The target is bacterial large ribosomal subunit protein uL24, possibly one domain of it: MRIKKGDTVLVIAGKNKGTKGDVLVAFPKDGKVLVSGVNVVTKHVKKTAEAAGQKIQKELPIDVSNVMLLDGEGKVSRVKYSENEKGKKVRVFTTTQKEVVENFKKA
The starting binder is a nanobody, numbered straight along the chain: QVQLQESGGGLVQAGGSLRLSCAASGRTSSIDFMGWFRQAPGKEREFVATILLSFGITYYTDSVKGRFTISRDNAKNTVYLQMNSLKPDDTAVYYCAALVVVRGNVLEQEYYDYWGQGTQVTVSS

Computed backbone of the complex, before any changes:
Amino acid sequence: MRIKKGDTVLVIAGKNKGTKGDVLVAFPKDGKVLVSGVNVVTKHVKKTAEAAGQKIQKELPIDVSNVMLLDGEGKVSRVKYSENEKGKKVRVFTTTQKEVVENFKKA
Amino acid sequence: QVQLQESGGGLVQAGGSLRLSCAASGRTSSIDFMGWFRQAPGKEREFVATILLSFGITYYTDSVKGRFTISRDNAKNTVYLQMNSLKPDDTAVYYCAALVVVRGNVLEQEYYDYWGQGTQVTVSS
Repeated sequence: MRIKKGDTVLVIAGKNKGTKGDVLVAFPKDGKVLVSGVNVVTKHVKKTAEAAGQKIQKELPIDVSNVMLLDGEGKVSRVKYSENEKGKKVRVFTTTQKEVVENFKKA
Repeated sequence: QVQLQESGGGLVQAGGSLRLSCAASGRTSSIDFMGWFRQAPGKEREFVATILLSFGITYYTDSVKGRFTISRDNAKNTVYLQMNSLKPDDTAVYYCAALVVVRGNVLEQEYYDYWGQGTQVTVSS
């Protein structure tokens, strides 16, 4: 799956189409992604003897076919695999021909 | 810079059709999206449709889905809005707009960098 955690994407289909967001989690086996601010639902956590009830918000997964990458300049792009100067297989934006910077620290 | 010129507006009876055109000139290779917004008398300008020029992906507001079709001719730097089954509520000035880079939601007018002068569409009952 070409879309990974930390990528910036534009939603191109579905109820949130047109929205720009960051990929929070990728699910390669299911072909799905969580995108910040996309497909957000409200869940009511019921009151217990020990805790008050509350509302929480969380993103639900969307199909990876519903998003496209934005490159570092904000253009909609696809990616291709190539080798960097160290011989490592990396994603490269087709628009800029620059490596996609992967940032795993934002989890 | 980018200049946008709309054409094809006019008066039509309800149920009729019109085709709008928007020709871009200047630094047209910088444009990512081209689209249409409209402003009815006494109302705020609203999104109608937009197209991603590089990949042909289209977006429509719900009230025009199935009736309006946006298309592109990249060789002519032109987009078209085919408006079928027109209703009086479609009466508005239609503005062409161009978005250079995606800074936010592509359905929001605030992210469009260049605008045409508008073309009047009037649908009589």
Structures and outcomes alike, whether up, down or level, are computed estimates, not measurements.

### Variant 1: position 107

**Problem:** The starting design is the current lead. In its CDR3, Leu107 makes only slight contact with the target's Lys17 and Gly18. The swap is p.Leu107Phe, a larger, aromatic side chain. Does this variant hold on to the target more tightly?

**Solution:** Seemingly not; its grip is predicted to loosen by a large margin, and the lead stays as it was. The model finds no trustworthy placement for the variant, so there are no new contacts to read, and nothing here explains the drop.

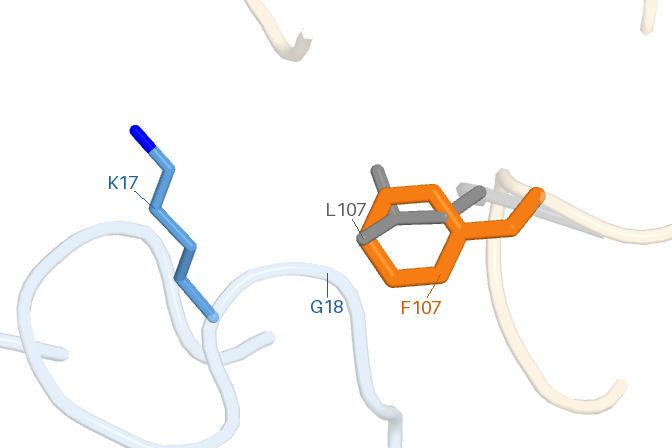
Close-up of p.Leu107Phe near the target's Lys17 and Gly18, with the old side chain in gray, the new one in orange and the target's residues in blue. Here and below, any dashes link polar atoms that lie close in one sampled model; the text goes by what most predictions agree on, which may be fewer bonds.

### Variant 2: positions 29 and 103

**Problem:** Ser29 in CDR1 lightly touches the target's Lys75, and Arg103 in CDR3 lightly touches its Lys20. Should I expect p.Ser29Met/p.Arg103Tyr to boost binding?

**Solution:** No, expect a steep decline; the lead is unchanged. Again the modelled complex is too uncertain to show where the new side chains go. Both old contacts were slight, so they don't account for a loss this large, and the two swaps can't be told apart.

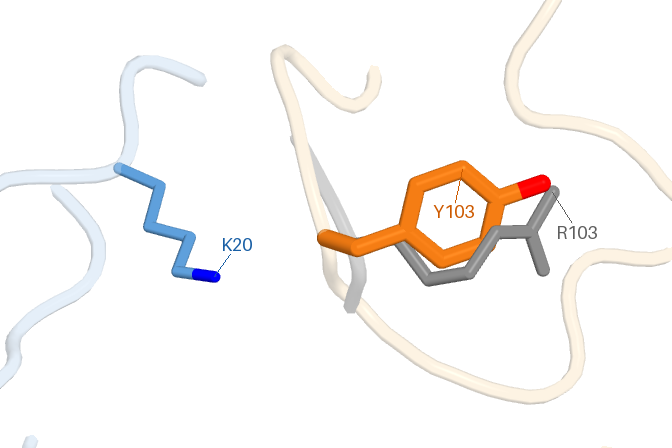
Close-up of p.Arg103Tyr near the target's Lys20.

### Variant 3: positions 55 and 59

**Problem:** Two CDR2 residues change. Phe55 lies against the target's Met68, Val76 and Arg78. The side chain of Tyr59 hydrogen-bonds to the backbone of Val11 and rests on Ile12, Lys17 and Gly18. Can p.Phe55Leu/p.Tyr59Gly be regarded as beneficial for engagement of the target?

**Solution:** No, it is predicted to be detrimental, and the lead stands. Leu55 keeps only Met68, while Gly59 does little more than brush Lys17. Binder Thr58 gains a backbone hydrogen bond to Lys17, and binder Lys65 no longer sits near that like charge. Those gains probably don't repay the side-chain contact lost across the pair.

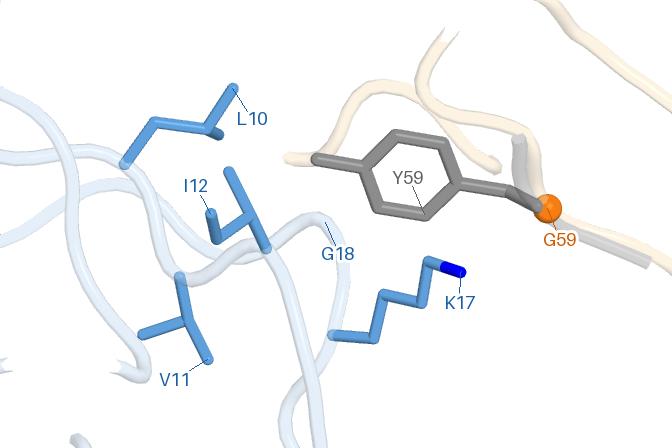
Close-up of p.Tyr59Gly near the target's Leu10, Val11, Ile12, Lys17 and Gly18.

### Variant 4: positions 55 and 103

**Problem:** Phe55 still covers the target's Met68, Val76 and Arg78, and Arg103 still grazes Lys20. Is the p.Phe55Tyr/p.Arg103Asn variant a stronger binder than the current lead?

**Solution:** No, the two are predicted to be about equivalent, so the lead is kept. Tyr55 stays on Met68 and Arg78 and adds a side-chain hydrogen bond to the backbone of Arg78, but gives up Val76. Asn103 touches Lys20 as lightly as Arg103 did. The new hydrogen bond may roughly offset the lost packing.

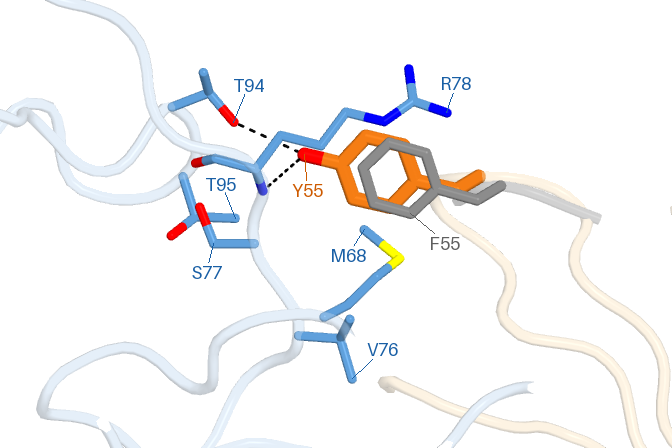
Close-up of p.Phe55Tyr near the target's Met68, Val76, Ser77, Arg78, Thr94 and Thr95.

### Variant 5: positions 32 and 59

**Problem:** Asp32 in CDR1 rests on the target's Lys75, and its side chain hydrogen-bonds to the backbone of Val76. Tyr59 has its bond to Val11 and its packing on Ile12, Lys17 and Gly18. Could you give me your best estimate of whether p.Asp32His/p.Tyr59Ile strengthens, weakens or preserves binding to the target?

**Solution:** Strengthens, by this computed estimate, and the variant becomes the current lead. His32 keeps the hydrogen bond and packs on Val76 as well as Lys75. Ile59 touches only Lys17, fewer residues than Tyr59 did. Nearby, binder Asp62 forms a salt bridge with Lys17, and binder Lys65 no longer crowds it. This better charge match may help, though the swaps' shares can't be separated.

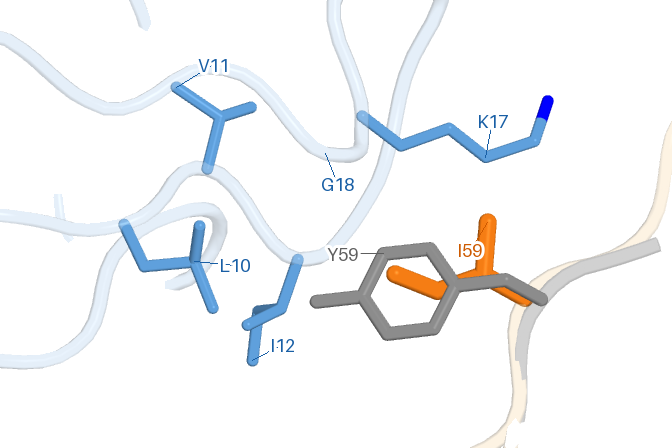
Close-up of p.Tyr59Ile near the target's Leu10, Val11, Ile12, Lys17 and Gly18.

### Variant 6: positions 59 and 104

**Problem:** In the new lead, Ile59 packs on the target's Lys17. Gly104, in CDR3, has slight contact with Gly18 and Lys20. Say what p.Ile59Leu/p.Gly104Thr does to the interaction with the target.

**Solution:** It is predicted to loosen the interaction, so the lead holds its place. Leu59 reaches Ile12 as well as Lys17, and both Thr104 and Arg103 gain backbone hydrogen bonds with Lys20. However, Asn105 leaves Gly18, Val106 leaves Leu10, and binder Lys65 again sits near Lys17. The lost CDR3 packing probably outweighs the new bonds.

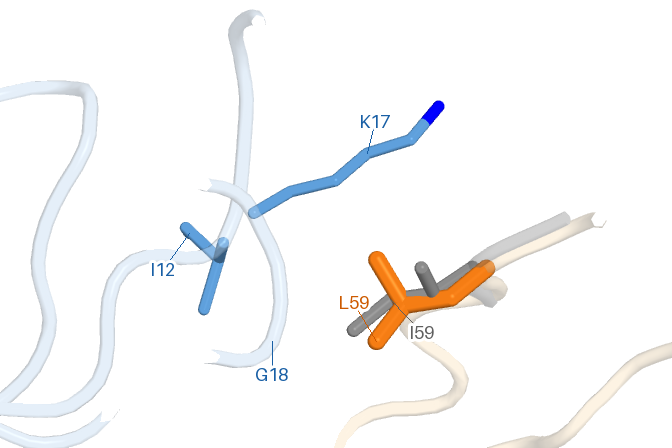
Close-up of p.Ile59Leu near the target's Ile12, Lys17 and Gly18.

### Variant 7: positions 102 and 104

**Problem:** Val102, in CDR3, packs on the target's Lys20 and Leu70 and pairs backbone to backbone with Gly74. Gly104 has its slight contact with Gly18 and Lys20. Does the p.Val102Tyr/p.Gly104Ala variant hold on to the target more tightly?

**Solution:** Seemingly not; its grip is predicted to loosen greatly, and the lead remains. The model can't place this complex reliably. Tyr is much bulkier than Val and may not fit, but Ala104 changes too, so the blame stays shared.

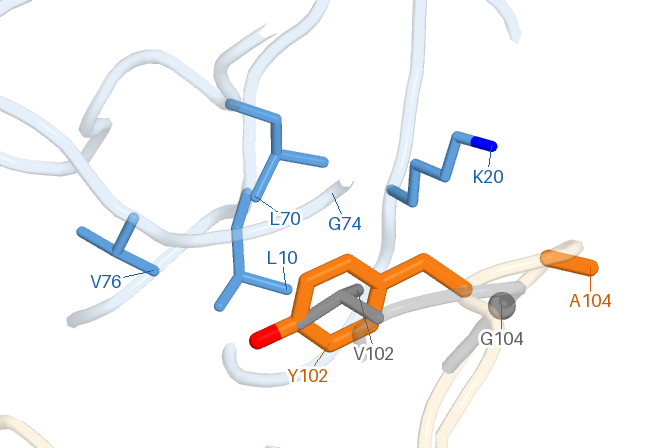
Close-up of p.Val102Tyr/p.Gly104Ala near the target's Leu10, Lys20, Leu70, Gly74 and Val76.

### Variant 8: position 107

**Problem:** Leu107 now packs on the target's Gly18, in a lead that carries His32 and Ile59. Should I expect p.Leu107Phe to boost binding?

**Solution:** Yes, a boost is likely by prediction, and this variant takes over as the current lead. Phe107 also packs on Gly18. Ile59 now reaches Gly18, and Thr58 and Arg103 gain backbone hydrogen bonds to Lys17 and Lys20. In exchange, the Asp62 salt bridge goes, as do Val101's packing on Lys75 and Asn105's on Gly18. The same swap fares badly in the starting design, so its value seems to depend on the His32 and Ile59 background.

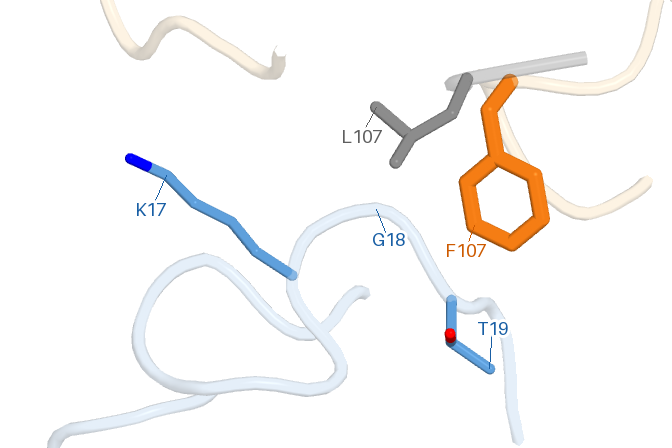
Close-up of p.Leu107Phe near the target's Lys17, Gly18 and Thr19.

### Variant 9: positions 55 and 104

**Problem:** Phe55 covers the target's Met68, Val76 and Arg78, and Gly104 lightly touches Lys20. Can p.Phe55Asp/p.Gly104Asp be regarded as beneficial for engagement of the target?

**Solution:** No, it is predicted to be strongly detrimental; the lead stays. Asp55 only grazes Met68 and Arg78. Asp104 pairs with Lys20 through the backbone, but the whole pose shifts and Asn105 loses its contacts with Thr19 and Lys20. A small, charged Asp is likely a poor stand-in for Phe against Met68 and Val76, though Asp104 may share the cost.

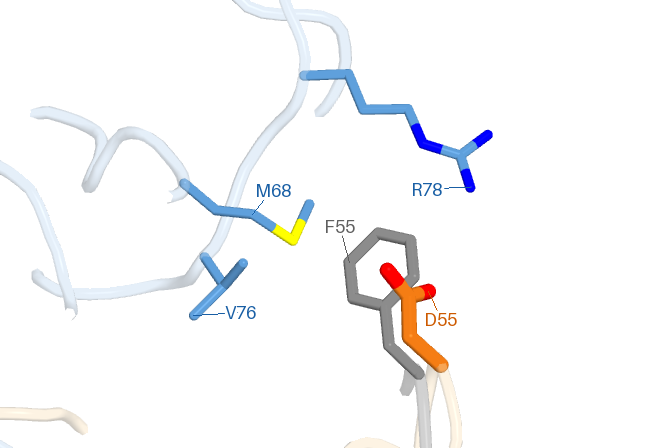
Close-up of p.Phe55Asp near the target's Met68, Val76 and Arg78.

### Variant 10: positions 32 and 58

**Problem:** His32 packs on the target's Lys75 and Val76, with a side-chain hydrogen bond to the backbone of Val76. Thr58, in CDR2, bonds to Lys17 through its own backbone. Is the p.His32Trp/p.Thr58Asp variant a stronger binder than the current lead?

**Solution:** No, it is predicted to be much weaker, and the lead is retained. Trp32 keeps the packing but loses the hydrogen bond. Asp58 keeps its backbone bond and adds a salt bridge with Lys17. Meanwhile Ser30 and Val100 both lose backbone hydrogen bonds to Lys75. One salt bridge probably can't make up for three lost hydrogen bonds.

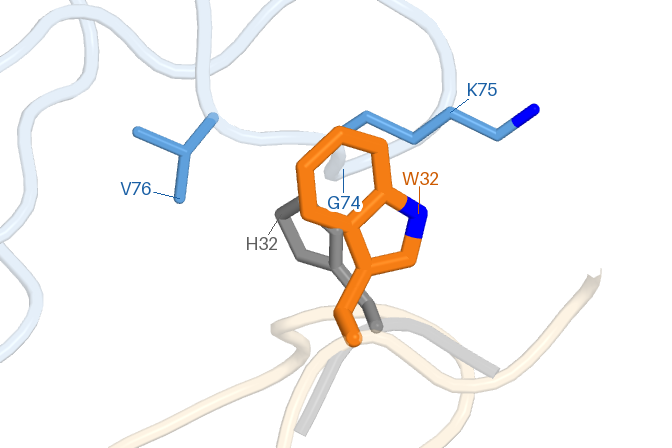
Close-up of p.His32Trp near the target's Gly74, Lys75 and Val76.

### Variant 11: positions 32 and 105

**Problem:** His32 sits on the target's Lys75 and Val76 as before. Asn105, in CDR3, packs on Thr19, and its side chain hydrogen-bonds to the backbone of Lys20. Could you give me your best estimate of whether p.His32Arg/p.Asn105Ser strengthens, weakens or preserves binding to the target?

**Solution:** Weakens, and heavily, by this computed estimate; the lead doesn't change. No dependable pose emerges. Arg32 would bring a positive charge towards Lys75, which may repel it, but the shorter Ser105 could matter too.

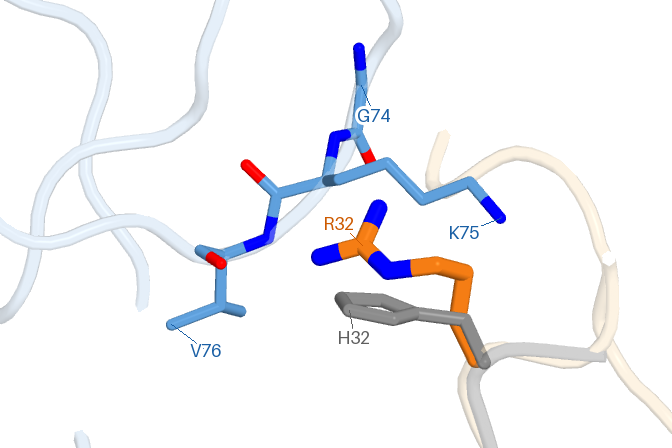
Close-up of p.His32Arg, laid onto the earlier design's pose, near the target's Gly74, Lys75 and Val76.

### Variant 12: position 102

**Problem:** Val102 packs on the target's Lys20 and Leu70 and pairs with the backbone of Gly74. Say what p.Val102Leu, on its own, does to the interaction with the target.

**Solution:** It is predicted to loosen the interaction, so the lead is kept. Leu102 preserves the backbone pairing and the contact with Leu70, but trades Lys20 for Leu10. Next door, Val101 loses its packing on Gly74. The slightly larger side chain may disturb a close fit.

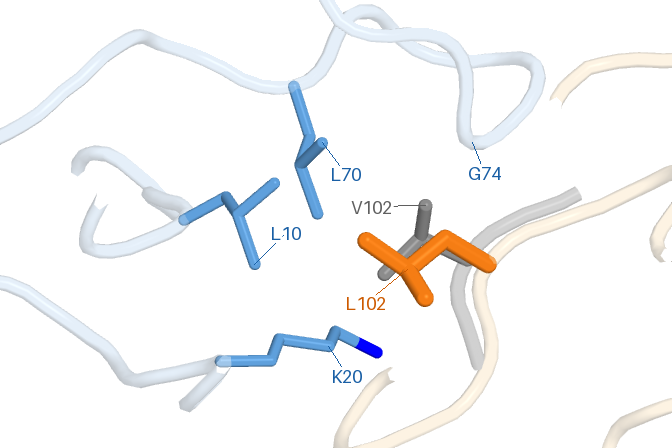
Close-up of p.Val102Leu near the target's Leu10, Lys20, Leu70 and Gly74.

### Variant 13: positions 32 and 57

**Problem:** His32 has its packing and hydrogen bond at the target's Lys75 and Val76. Ile57, in CDR2, packs on Ile12. Does the p.His32Phe/p.Ile57Tyr variant hold on to the target more tightly?

**Solution:** Seemingly not; its grip is predicted to loosen sharply, and the lead survives. The modelled pose can't be trusted. Phe32 has no polar side-chain group to replace the hydrogen bond of His32, which may contribute, but Tyr57 could be equally responsible.

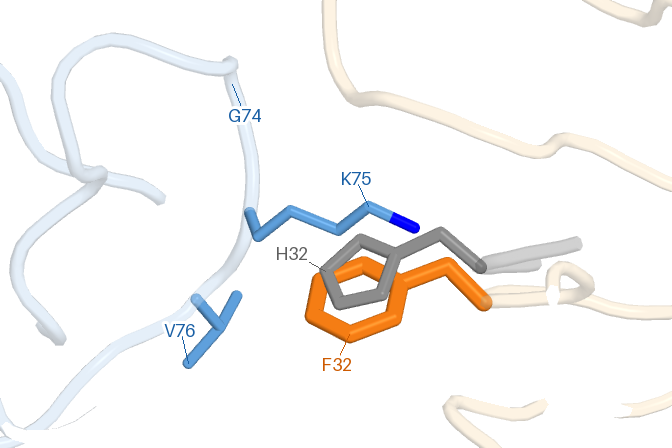
Close-up of p.His32Phe near the target's Gly74, Lys75 and Val76.

### Variant 14: positions 32 and 106

**Problem:** One swap returns position 32 to the starting residue, Asp. The other changes Val106, in CDR3, which packs on the target's Leu10 and Gly18 and pairs with the backbone of Gly18. Should I expect p.His32Asp/p.Val106Tyr to boost binding?

**Solution:** No, expect a large decline by prediction; the lead stays put. The model gives no reliable view of the new contacts. Tyr106 is far larger than Val and may not fit, but the variant doesn't isolate it.

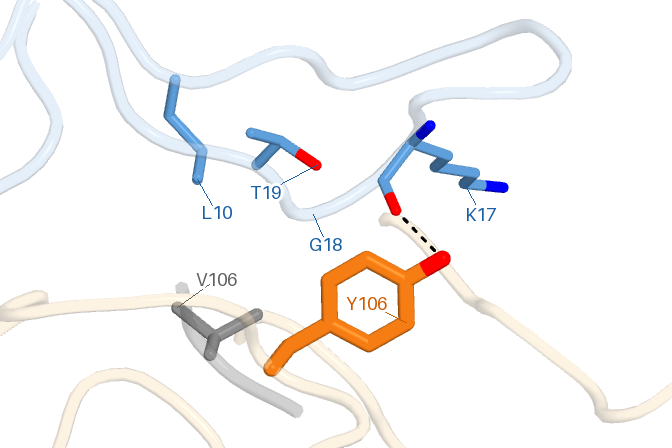
Close-up of p.Val106Tyr near the target's Leu10, Lys17, Gly18 and Thr19.

### Variant 15: position 104

**Problem:** Gly104 only skims the target's Lys20. Can p.Gly104Val, made alone, be regarded as beneficial for engagement of the target?

**Solution:** No, it is predicted to be detrimental, and the lead is unchanged. Val104 gains a backbone pairing with Lys20. In return, Ile59 loses Gly18, and Asn105 loses both Thr19 and its hydrogen bond to Lys20. A side chain where Gly has none probably pushes its neighbors out of place.

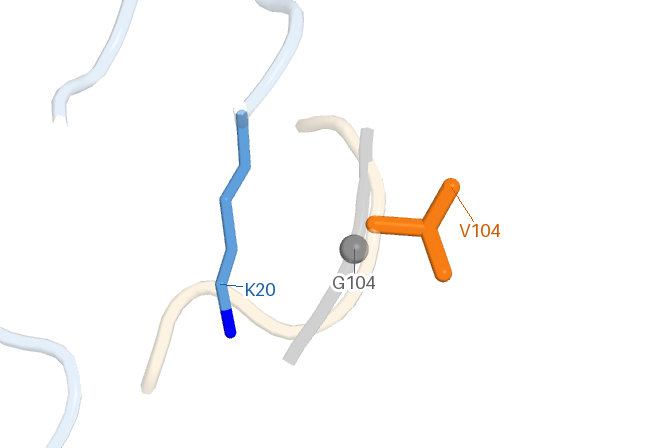
Close-up of p.Gly104Val near the target's Lys20.

### Variant 16: positions 33 and 57

**Problem:** Phe33, in CDR1, packs on the target's Leu10, and Ile57 packs on Ile12. Is the p.Phe33Asp/p.Ile57Gln variant a stronger binder than the current lead?

**Solution:** No, it is predicted to be far weaker. No convincing pose is found. Both swaps put polar side chains against greasy target residues, a likely mismatch, though their separate effects are unknown.

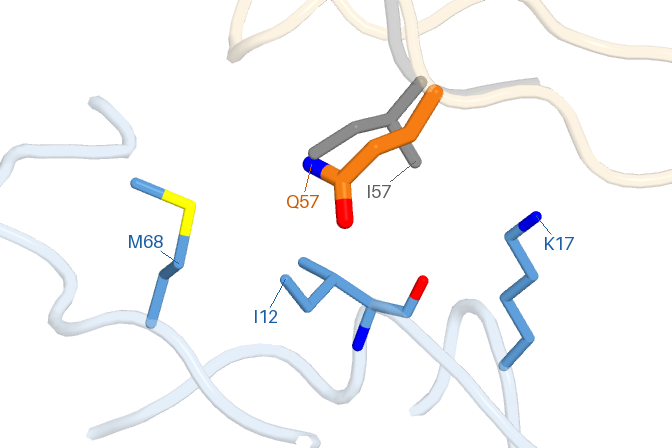
Close-up of p.Ile57Gln, laid onto the earlier design's pose, near the target's Ile12, Lys17 and Met68.

### The overall best

The best design is the one from variant 8. It differs from the start by p.Asp32His/p.Tyr59Ile/p.Leu107Phe and is predicted to bind far better: QVQLQESGGGLVQAGGSLRLSCAASGRTSSIHFMGWFRQAPGKEREFVATILLSFGITIYTDSVKGRFTISRDNAKNTVYLQMNSLKPDDTAVYYCAALVVVRGNVFEQEYYDYWGQGTQVTVSS

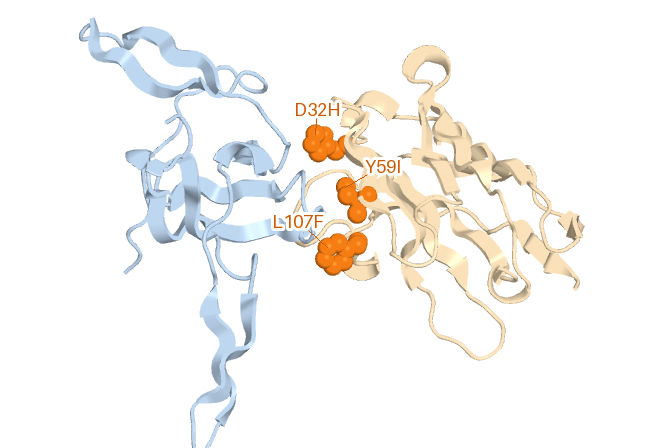
The whole final complex, with the target in pale blue, the binder in pale orange and the side chains that differ from the start as orange spheres.

### What this target wants from a binder

The predictions favor apolar side chains over the target's greasy patches: Phe33 on Leu10, Ile57 on Ile12, and an aromatic at 55 over Met68, Val76 and Arg78. Phe and Tyr look about equal at 55, while Leu and Asp appear only in losing pairs.

At 32, His both packs and hydrogen-bonds beside Lys75 and Val76. Trp, Arg, Phe and a return to Asp all lose, but always with a second swap. Ile59 suits the Lys17 and Gly18 edge, and Phe107 helps once His32 and Ile59 are present.

CDR3 rewards a close fit. Keep Val102, since even Leu costs binding by itself, and keep Gly104, since Val alone does the same. Val106 and Asn105 also look worth keeping, on paired evidence only.

Avoid polar residues at 33 and 57, and added bulk at 102 and 104. Don't count on one new salt bridge or backbone bond to Lys17 or Lys20 to repay contacts lost elsewhere.